# A Nanobody on a Halobacterial Output Domain: Reading an Interface by Substitution

The target is a bacterial protein described as a Halobacterial output domain-containing protein; the sequence shown may be one domain of it.

Target sequence: MPFRIEADFPLESDWLPPDAFTQVYVSATEAIDVALEGVEDPAFQEVRVVDAETGVVVWRSTDEAD

The binder is a nanobody, a single antibody domain that reaches its target mainly through three loops, CDR1, CDR2 and CDR3.

Starting design: QVQLVESGGGLVQAGDSLRLSCAASGRTFGILKDGWFRQALGKEREFVAVIVVSSGLTYYTDSVKGRFTISRDNAKNTVYLQMNSLKPEDTAVYYCARRQPGSGGSFRRADRVTYWGQGTQVTVSS

Residues are numbered sequentially along each chain. Every structure and every effect on binding here is a model's plausible estimate; nothing has been measured.

The site combines greasy and acidic surface. Target Trp15, Leu16 and Pro17 lie in a loop, with Tyr25 in another; Asp19, Glu30, Asp33 and Glu37 lie in helices. In the starting design, binder Phe37, Phe47, Val50, Ala97 and Thr114 pack on Trp15. Lys33, Arg99 and Arg112 form salt bridges with Glu37, and Lys65 pairs with Asp19.

Each step alters the working design, and a change is kept only if computed binding improves. Where the model cannot settle a variant's position, only the earlier contacts can be discussed.

## 1. Positions 98, 99 and 112

Histidine replaces Arg98, tyrosine replaces Arg99 and serine replaces Arg112, all in CDR3. Computed binding goes down, so the working design is unchanged. Arg99 had packed on target Trp15 and paired with Glu37, Arg112 had paired with Asp33 and Glu37, and Arg98 had made only slight contact with Trp15. The variant has no reliable pose. Losing positive charge beside acidic residues probably hurts, but the three changes cannot be separated.

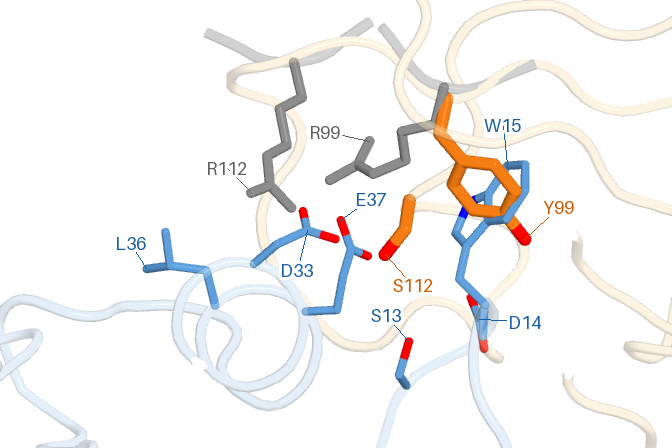
Serine in place of Arg112 and tyrosine in place of Arg99, near target Trp15, Asp33 and Glu37, with the old side chains gray, the new ones orange and the target's residues blue. Each close-up shows one of several predicted models, with close polar atoms joined by dashes; the text follows the consensus of the predictions, so the two can differ.

## 2. Positions 108 and 109

Asparagine takes the place of Arg108, and lysine that of Arg109, both in CDR3. Predicted binding is weaker, and neither substitution is kept. Arg109 had hydrogen-bonded to the backbone of target Glu37, while Arg108 only grazed Glu64. Lysine keeps the positive charge at 109 and asparagine drops it at 108, but the contacts do not show which change matters.

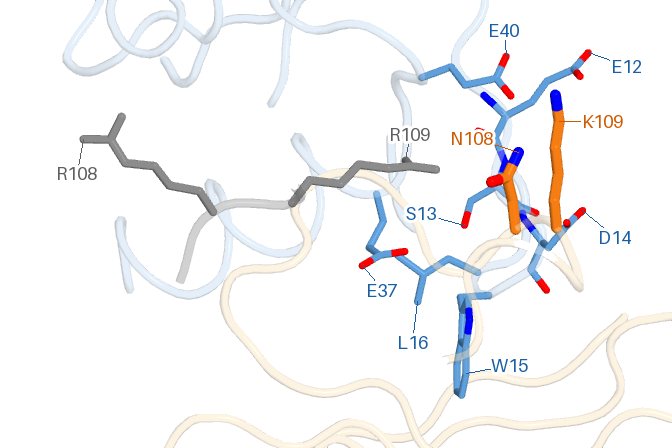
Lysine in place of Arg109 and asparagine in place of Arg108, near target Glu12, Glu37 and Glu40.

## 3. Position 109, charge reversed

Glutamate in place of Arg109 is tried alone. Computed binding goes down again, and the arginine stays. Its side chain had bonded to the backbone of target Glu37, with Glu40 also nearby. A negative side chain in this acidic neighborhood would likely be repelled, though the model gives no trustworthy position for it.

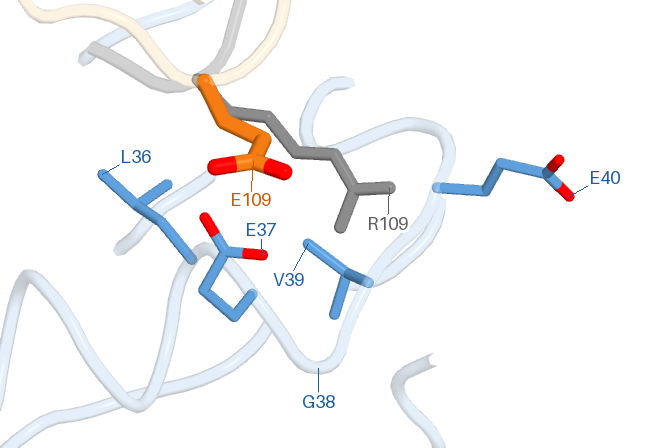
Glutamate in place of Arg109, near target Glu37, Val39 and Glu40.

## 4. Position 57

Asparagine in place of Leu57, in CDR2, leaves predicted binding weaker, and the working design stands. Leu57 had packed on target Tyr25 and Glu30. Asparagine is polar and offers less greasy surface to the tyrosine ring, a likely reason for the loss.

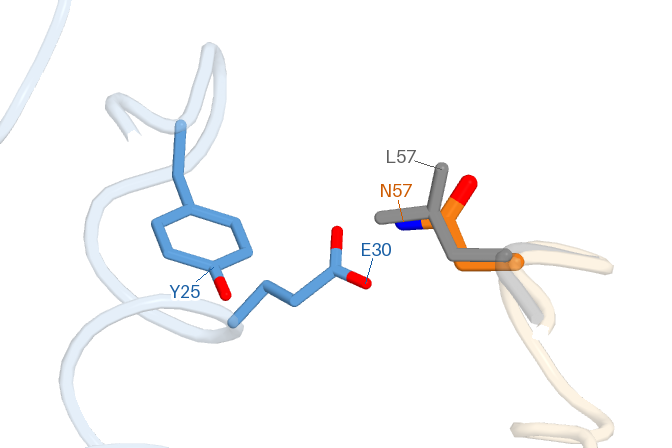
Asparagine in place of Leu57, near target Tyr25 and Glu30.

## 5. Positions 59 and 109

Phenylalanine replaces Tyr59 in CDR2, and lysine replaces Arg109. This time computed binding goes up, and both substitutions are carried forward. Tyr59 had packed on target Leu16, Pro17 and Ala20 and hydrogen-bonded to Tyr25; Phe59 gives up that bond but packs on all four, plus Val34. The Lys109 side chain bonds to the backbones of Glu12 and Glu37, and its own backbone bonds to that of Glu40. Arg108 now packs on Asp41, while Lys33 loses its salt bridge with Asp33 and Ser55 its hydrogen bond to Glu30. A greasier ring plausibly suits the greasy patch, but the pair shares the credit. Lysine at 109 also featured in step 2, so its value may depend on its partner.

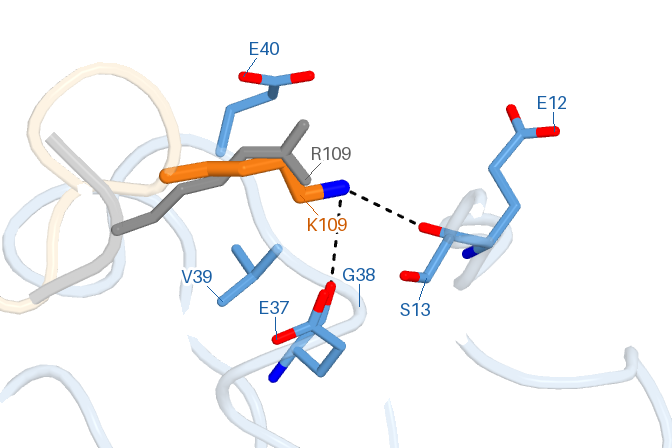
Lysine in place of Arg109, near target Glu12, Glu37 and Glu40.

## 6. Position 107

Leucine in place of Phe107, in CDR3, leaves computed binding about level, so the phenylalanine remains. Phe107 had packed on target Leu36; Leu107 only brushes Leu36 and Pro42. Both side chains are nonpolar, which may be why so little changes.

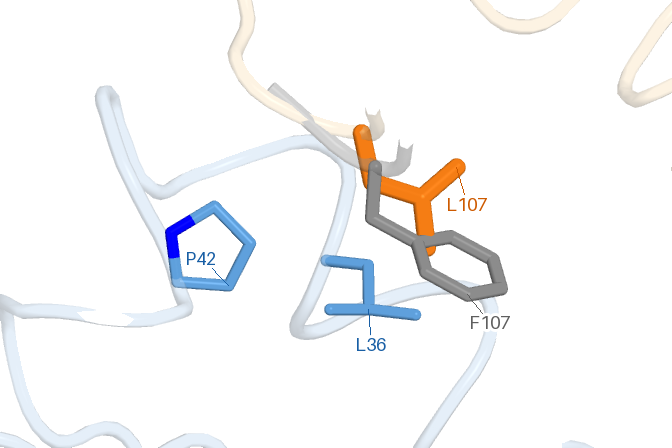
Leucine in place of Phe107, near target Leu36 and Pro42.

## 7. Positions 35 and 98

Aspartate replaces Gly35 in CDR1, and leucine replaces Arg98. Computed binding goes down sharply, and the working design is kept. Both original residues had touched target Trp15 only lightly, so the lost contacts do not explain so large a drop. The aspartate adds negative charge near an acidic site, which may contribute.

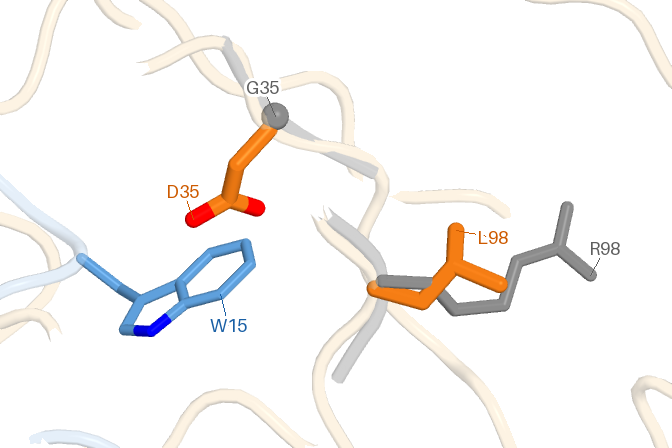
Aspartate in place of Gly35 and leucine in place of Arg98, near target Trp15.

## 8. Position 99, charge kept

Lysine in place of Arg99 tests a milder change than the tyrosine of step 1. Even so, predicted binding is far weaker, and the arginine stays. Arg99 had packed on target Trp15 while pairing with Glu37. Since lysine is also positive, charge alone seems insufficient; arginine's broad, flat end group may suit the tryptophan better.

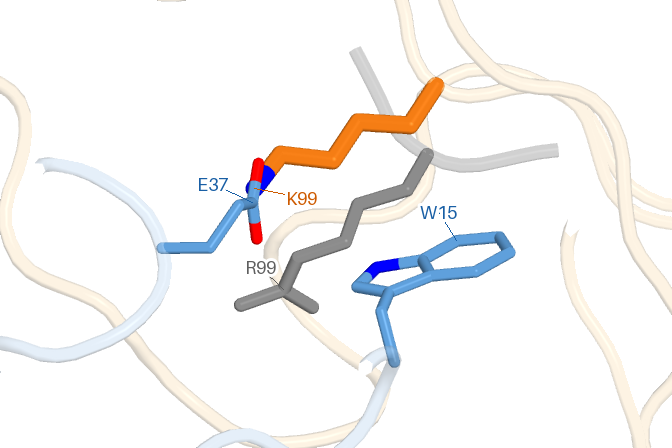
Lysine in place of Arg99, near target Trp15 and Glu37.

## 9. Positions 57, 59 and 109

Isoleucine replaces Leu57, while tyrosine replaces Phe59 and arginine replaces Lys109, undoing step 5. Computed binding goes down by a wide margin, and none of the three is kept. The working design loses Phe59's packing around target Tyr25 and the lysine's bonds to the backbones of Glu12 and Glu37. Isoleucine is as greasy as leucine, so any fault there would lie in shape, but the shares cannot be divided.

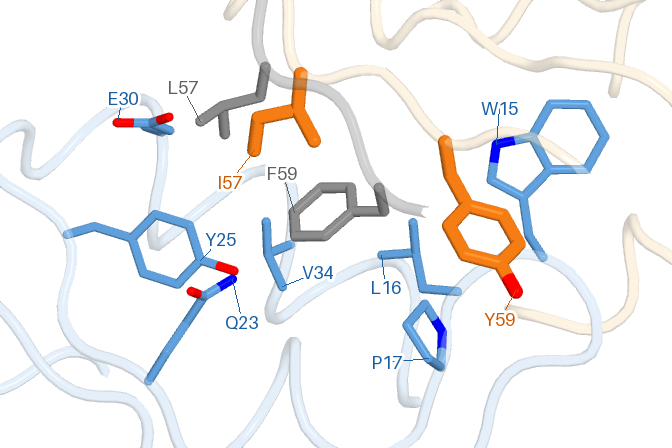
Tyrosine in place of Phe59 and isoleucine in place of Leu57, near target Leu16, Pro17, Tyr25 and Glu30.

## 10. Position 55

Threonine in place of Ser55, in CDR2, adds one methyl group. Predicted binding is stronger, and Thr55 joins the working design. Ser55 had scarcely met target Glu30; Thr55 packs against it, and Lys33 regains its salt bridge with Asp33. The added methyl probably supplies the closer contact.

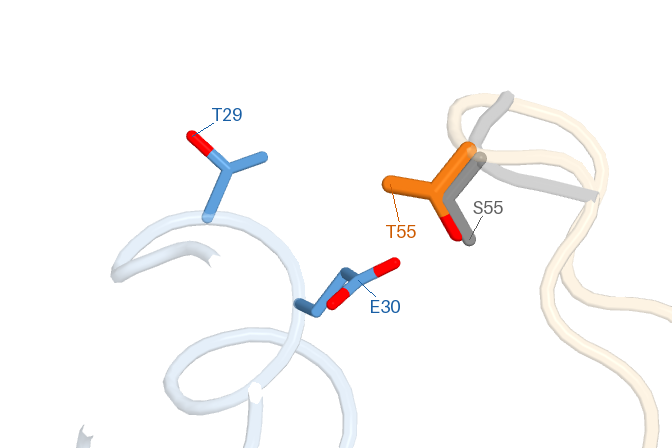
Threonine in place of Ser55, near target Thr29 and Glu30.

## 11. Positions 33, 59 and 107

Tyrosine replaces Lys33 in CDR1, serine replaces Phe59 and tyrosine replaces Phe107. Computed binding falls steeply, and the working design is unchanged. Lys33 had packed on target Trp15 and paired with Asp33 and Glu37; Phe59 had filled the patch around Leu16, Pro17 and Tyr25; Phe107 had packed on Pro42. Losing a positive charge and a large greasy ring together would plausibly be costly, though no single change can be blamed.

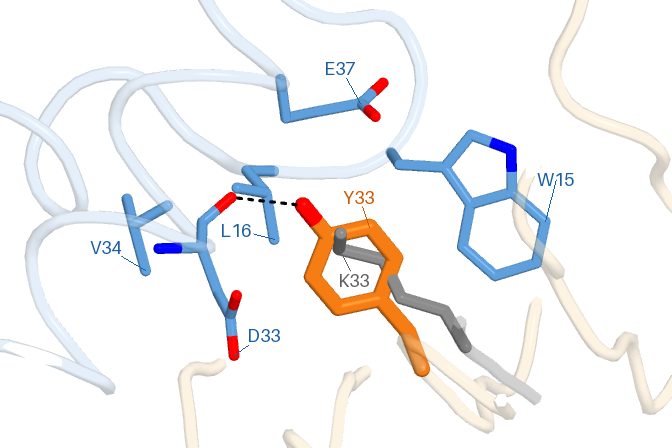
Tyrosine in place of Lys33, near target Trp15, Asp33 and Glu37.

## 12. Positions 59 and 107

Tyrosine replaces Phe59 and leucine replaces Phe107. Predicted binding is much weaker, and both phenylalanines remain. Leucine at 107 made little difference in step 6, so suspicion falls on Tyr59, whose added polar group may fit poorly among target Leu16, Pro17 and Val34. An unfavorable combination remains possible.

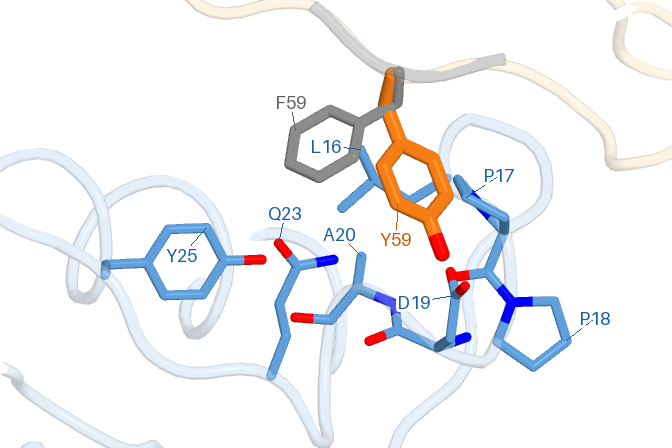
Tyrosine in place of Phe59, near target Leu16, Pro17, Ala20 and Tyr25.

## 13. Positions 35, 55 and 57

Phenylalanine replaces Gly35, asparagine replaces Thr55 and tyrosine replaces Leu57. Computed binding drops greatly, and nothing is carried forward. Thr55 had packed on target Glu30, Leu57 on Tyr25 and Glu30, and Gly35 had lightly touched Trp15. Phenylalanine is far bulkier than glycine and might crowd the tryptophan, but the three effects are entangled.

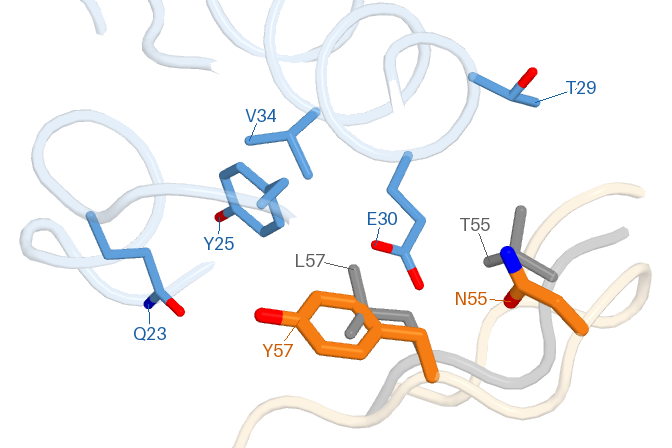
Tyrosine in place of Leu57 and asparagine in place of Thr55, near target Tyr25, Thr29 and Glu30.

## 14. Positions 107, 112 and 114

Leucine replaces Phe107, tyrosine replaces Arg112 and asparagine replaces Thr114. Computed binding goes up by a large margin, and all three are carried forward. Position 107 shifts its packing from target Pro42 to Leu36. Arg112 had paired with Glu37; Tyr112 merely skims Leu36 and Glu37. Asn114 still packs on Trp15, now joined by binder Trp116, while Lys33 again loses its salt bridge with Asp33. The added aromatic contact on Trp15 may help, but the contacts do not fully explain the size of the gain or apportion it.

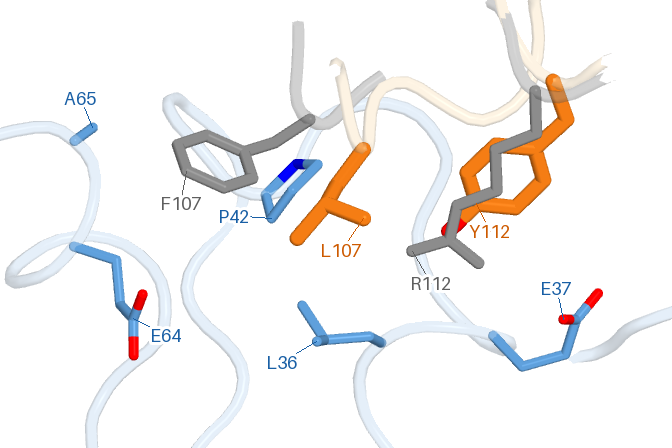
Leucine in place of Phe107 and tyrosine in place of Arg112, near target Leu36, Glu37 and Pro42.

## 15. Positions 97 and 99

Leucine replaces Ala97 and phenylalanine replaces Arg99, both in CDR3. Predicted binding is far weaker, and the working design stays. Ala97 had packed on target Trp15; Arg99 had packed there too and paired with Glu37. Phenylalanine could still meet the tryptophan but cannot offer the charge, a likely part of the loss.

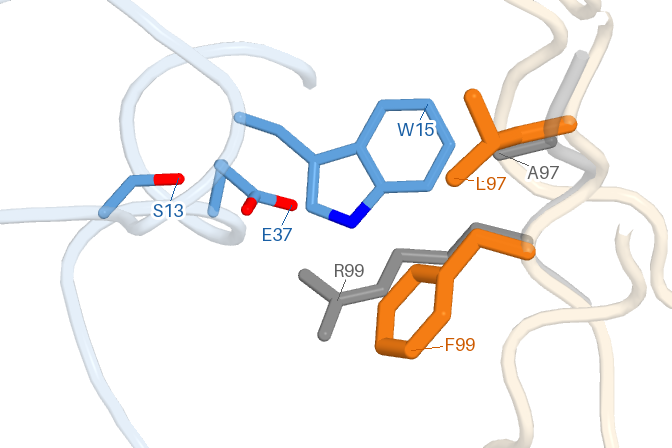
Phenylalanine in place of Arg99 and leucine in place of Ala97, near target Trp15 and Glu37.

## 16. Position 97 alone

Isoleucine in place of Ala97 sends computed binding down sharply, and the alanine is retained. Alanine's small side chain had packed on target Trp15. Isoleucine is equally nonpolar but bulkier, so lack of room is the likeliest explanation.

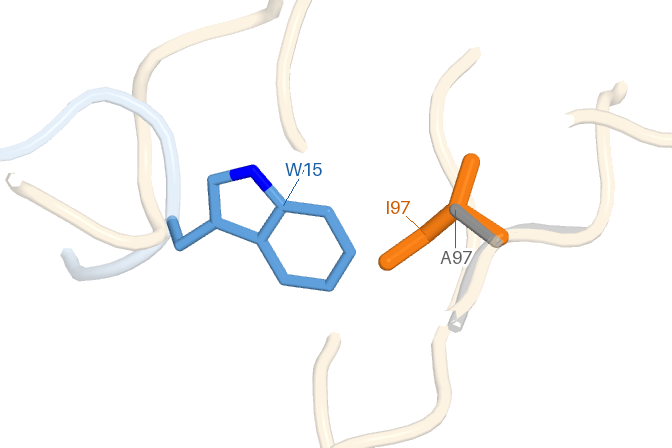
Isoleucine in place of Ala97, near target Trp15.

## 17. Position 110

Phenylalanine in place of Ala110, in CDR3, makes predicted binding weaker, and Ala110 stays. The alanine had hardly met target Glu40; the new ring packs on Pro42. Meanwhile Arg108 loses its packing on Asp41, and Lys109 loses its bond to the backbone of Glu12 and its backbone-to-backbone bond with Glu40. The bulky ring apparently gains one contact at its neighbors' expense.

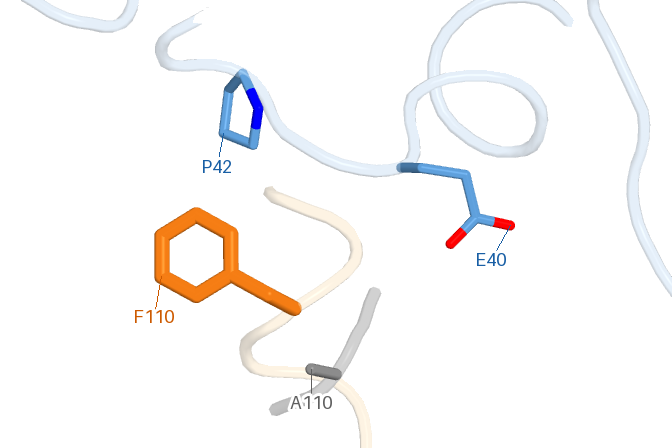
Phenylalanine in place of Ala110, near target Glu40 and Pro42.

## 18. Positions 55, 99 and 112

Phenylalanine replaces Thr55, serine replaces Arg99 and phenylalanine replaces Tyr112. Computed binding goes down heavily, and the working design is unchanged. Thr55 had packed on target Thr29 and Glu30, Arg99 on Trp15 and Glu37, and Tyr112 had made only faint contact. Serine lacks both the charge and the reach of arginine, which probably matters, but the other changes may contribute.

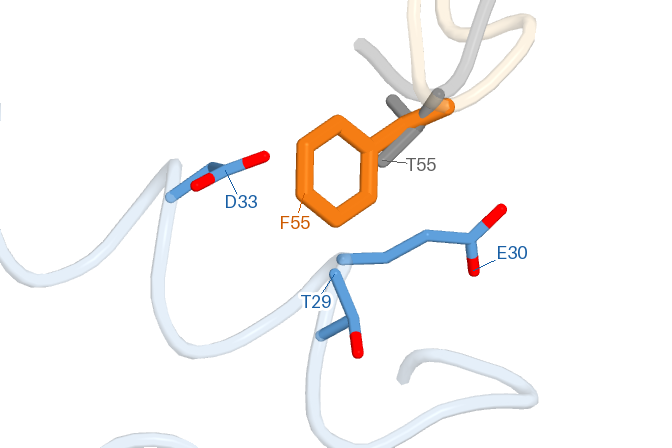
Phenylalanine in place of Thr55, near target Thr29, Glu30 and Asp33.

## The best design

The best design is the one reached in step 14, with Thr55, Phe59, Leu107, Lys109, Tyr112 and Asn114. Its predicted binding is far stronger than the starting design's.

Final design: QVQLVESGGGLVQAGDSLRLSCAASGRTFGILKDGWFRQALGKEREFVAVIVVSTGLTFYTDSVKGRFTISRDNAKNTVYLQMNSLKPEDTAVYYCARRQPGSGGSLRKADYVNYWGQGTQVTVSS

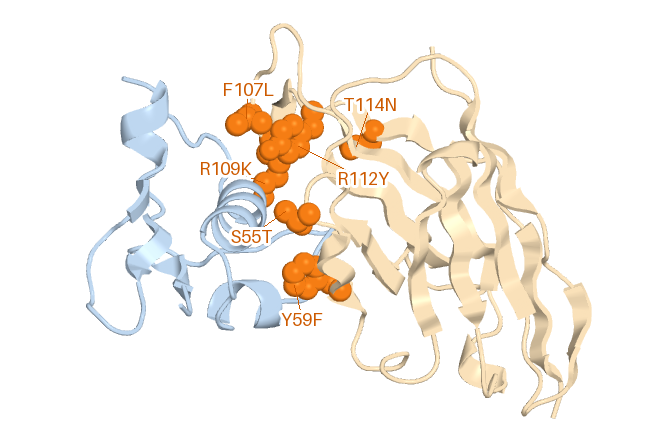
The whole final complex, with the target pale blue, the binder pale orange and the side chains that differ from the start shown as orange spheres.

## What this target wants from a binder

The predictions favor a binder that surrounds target Trp15 and answers the acidic helix beside it. Arg99 does both, and the lysine trial suggests that charge alone cannot replace it. Position 97 wants something as small as alanine, since isoleucine alone costs a great deal. Lys33 adds a positive charge near Glu37; its only replacement, tyrosine, failed in company, so its importance is less certain.

In CDR2, the predictions favor greasy side chains around target Tyr25. Leucine suits position 57: asparagine alone weakens computed binding, and isoleucine and tyrosine appear only in losing groups. Phenylalanine looks best at 59, although it was never tested alone. Threonine at 55 is a clearer gain, having been isolated.

In CDR3, position 109 favors a positive side chain that can reach the target's backbone; glutamate is a poor choice, and lysine's edge over arginine is unproven. Leucine at 107, tyrosine at 112 and asparagine at 114 succeed as a set, so none should be credited alone.

The predictions advise against bulk at 97 and 110 and negative charge at 109. They also urge caution with changes at Gly35, where aspartate and phenylalanine both appeared in losing combinations.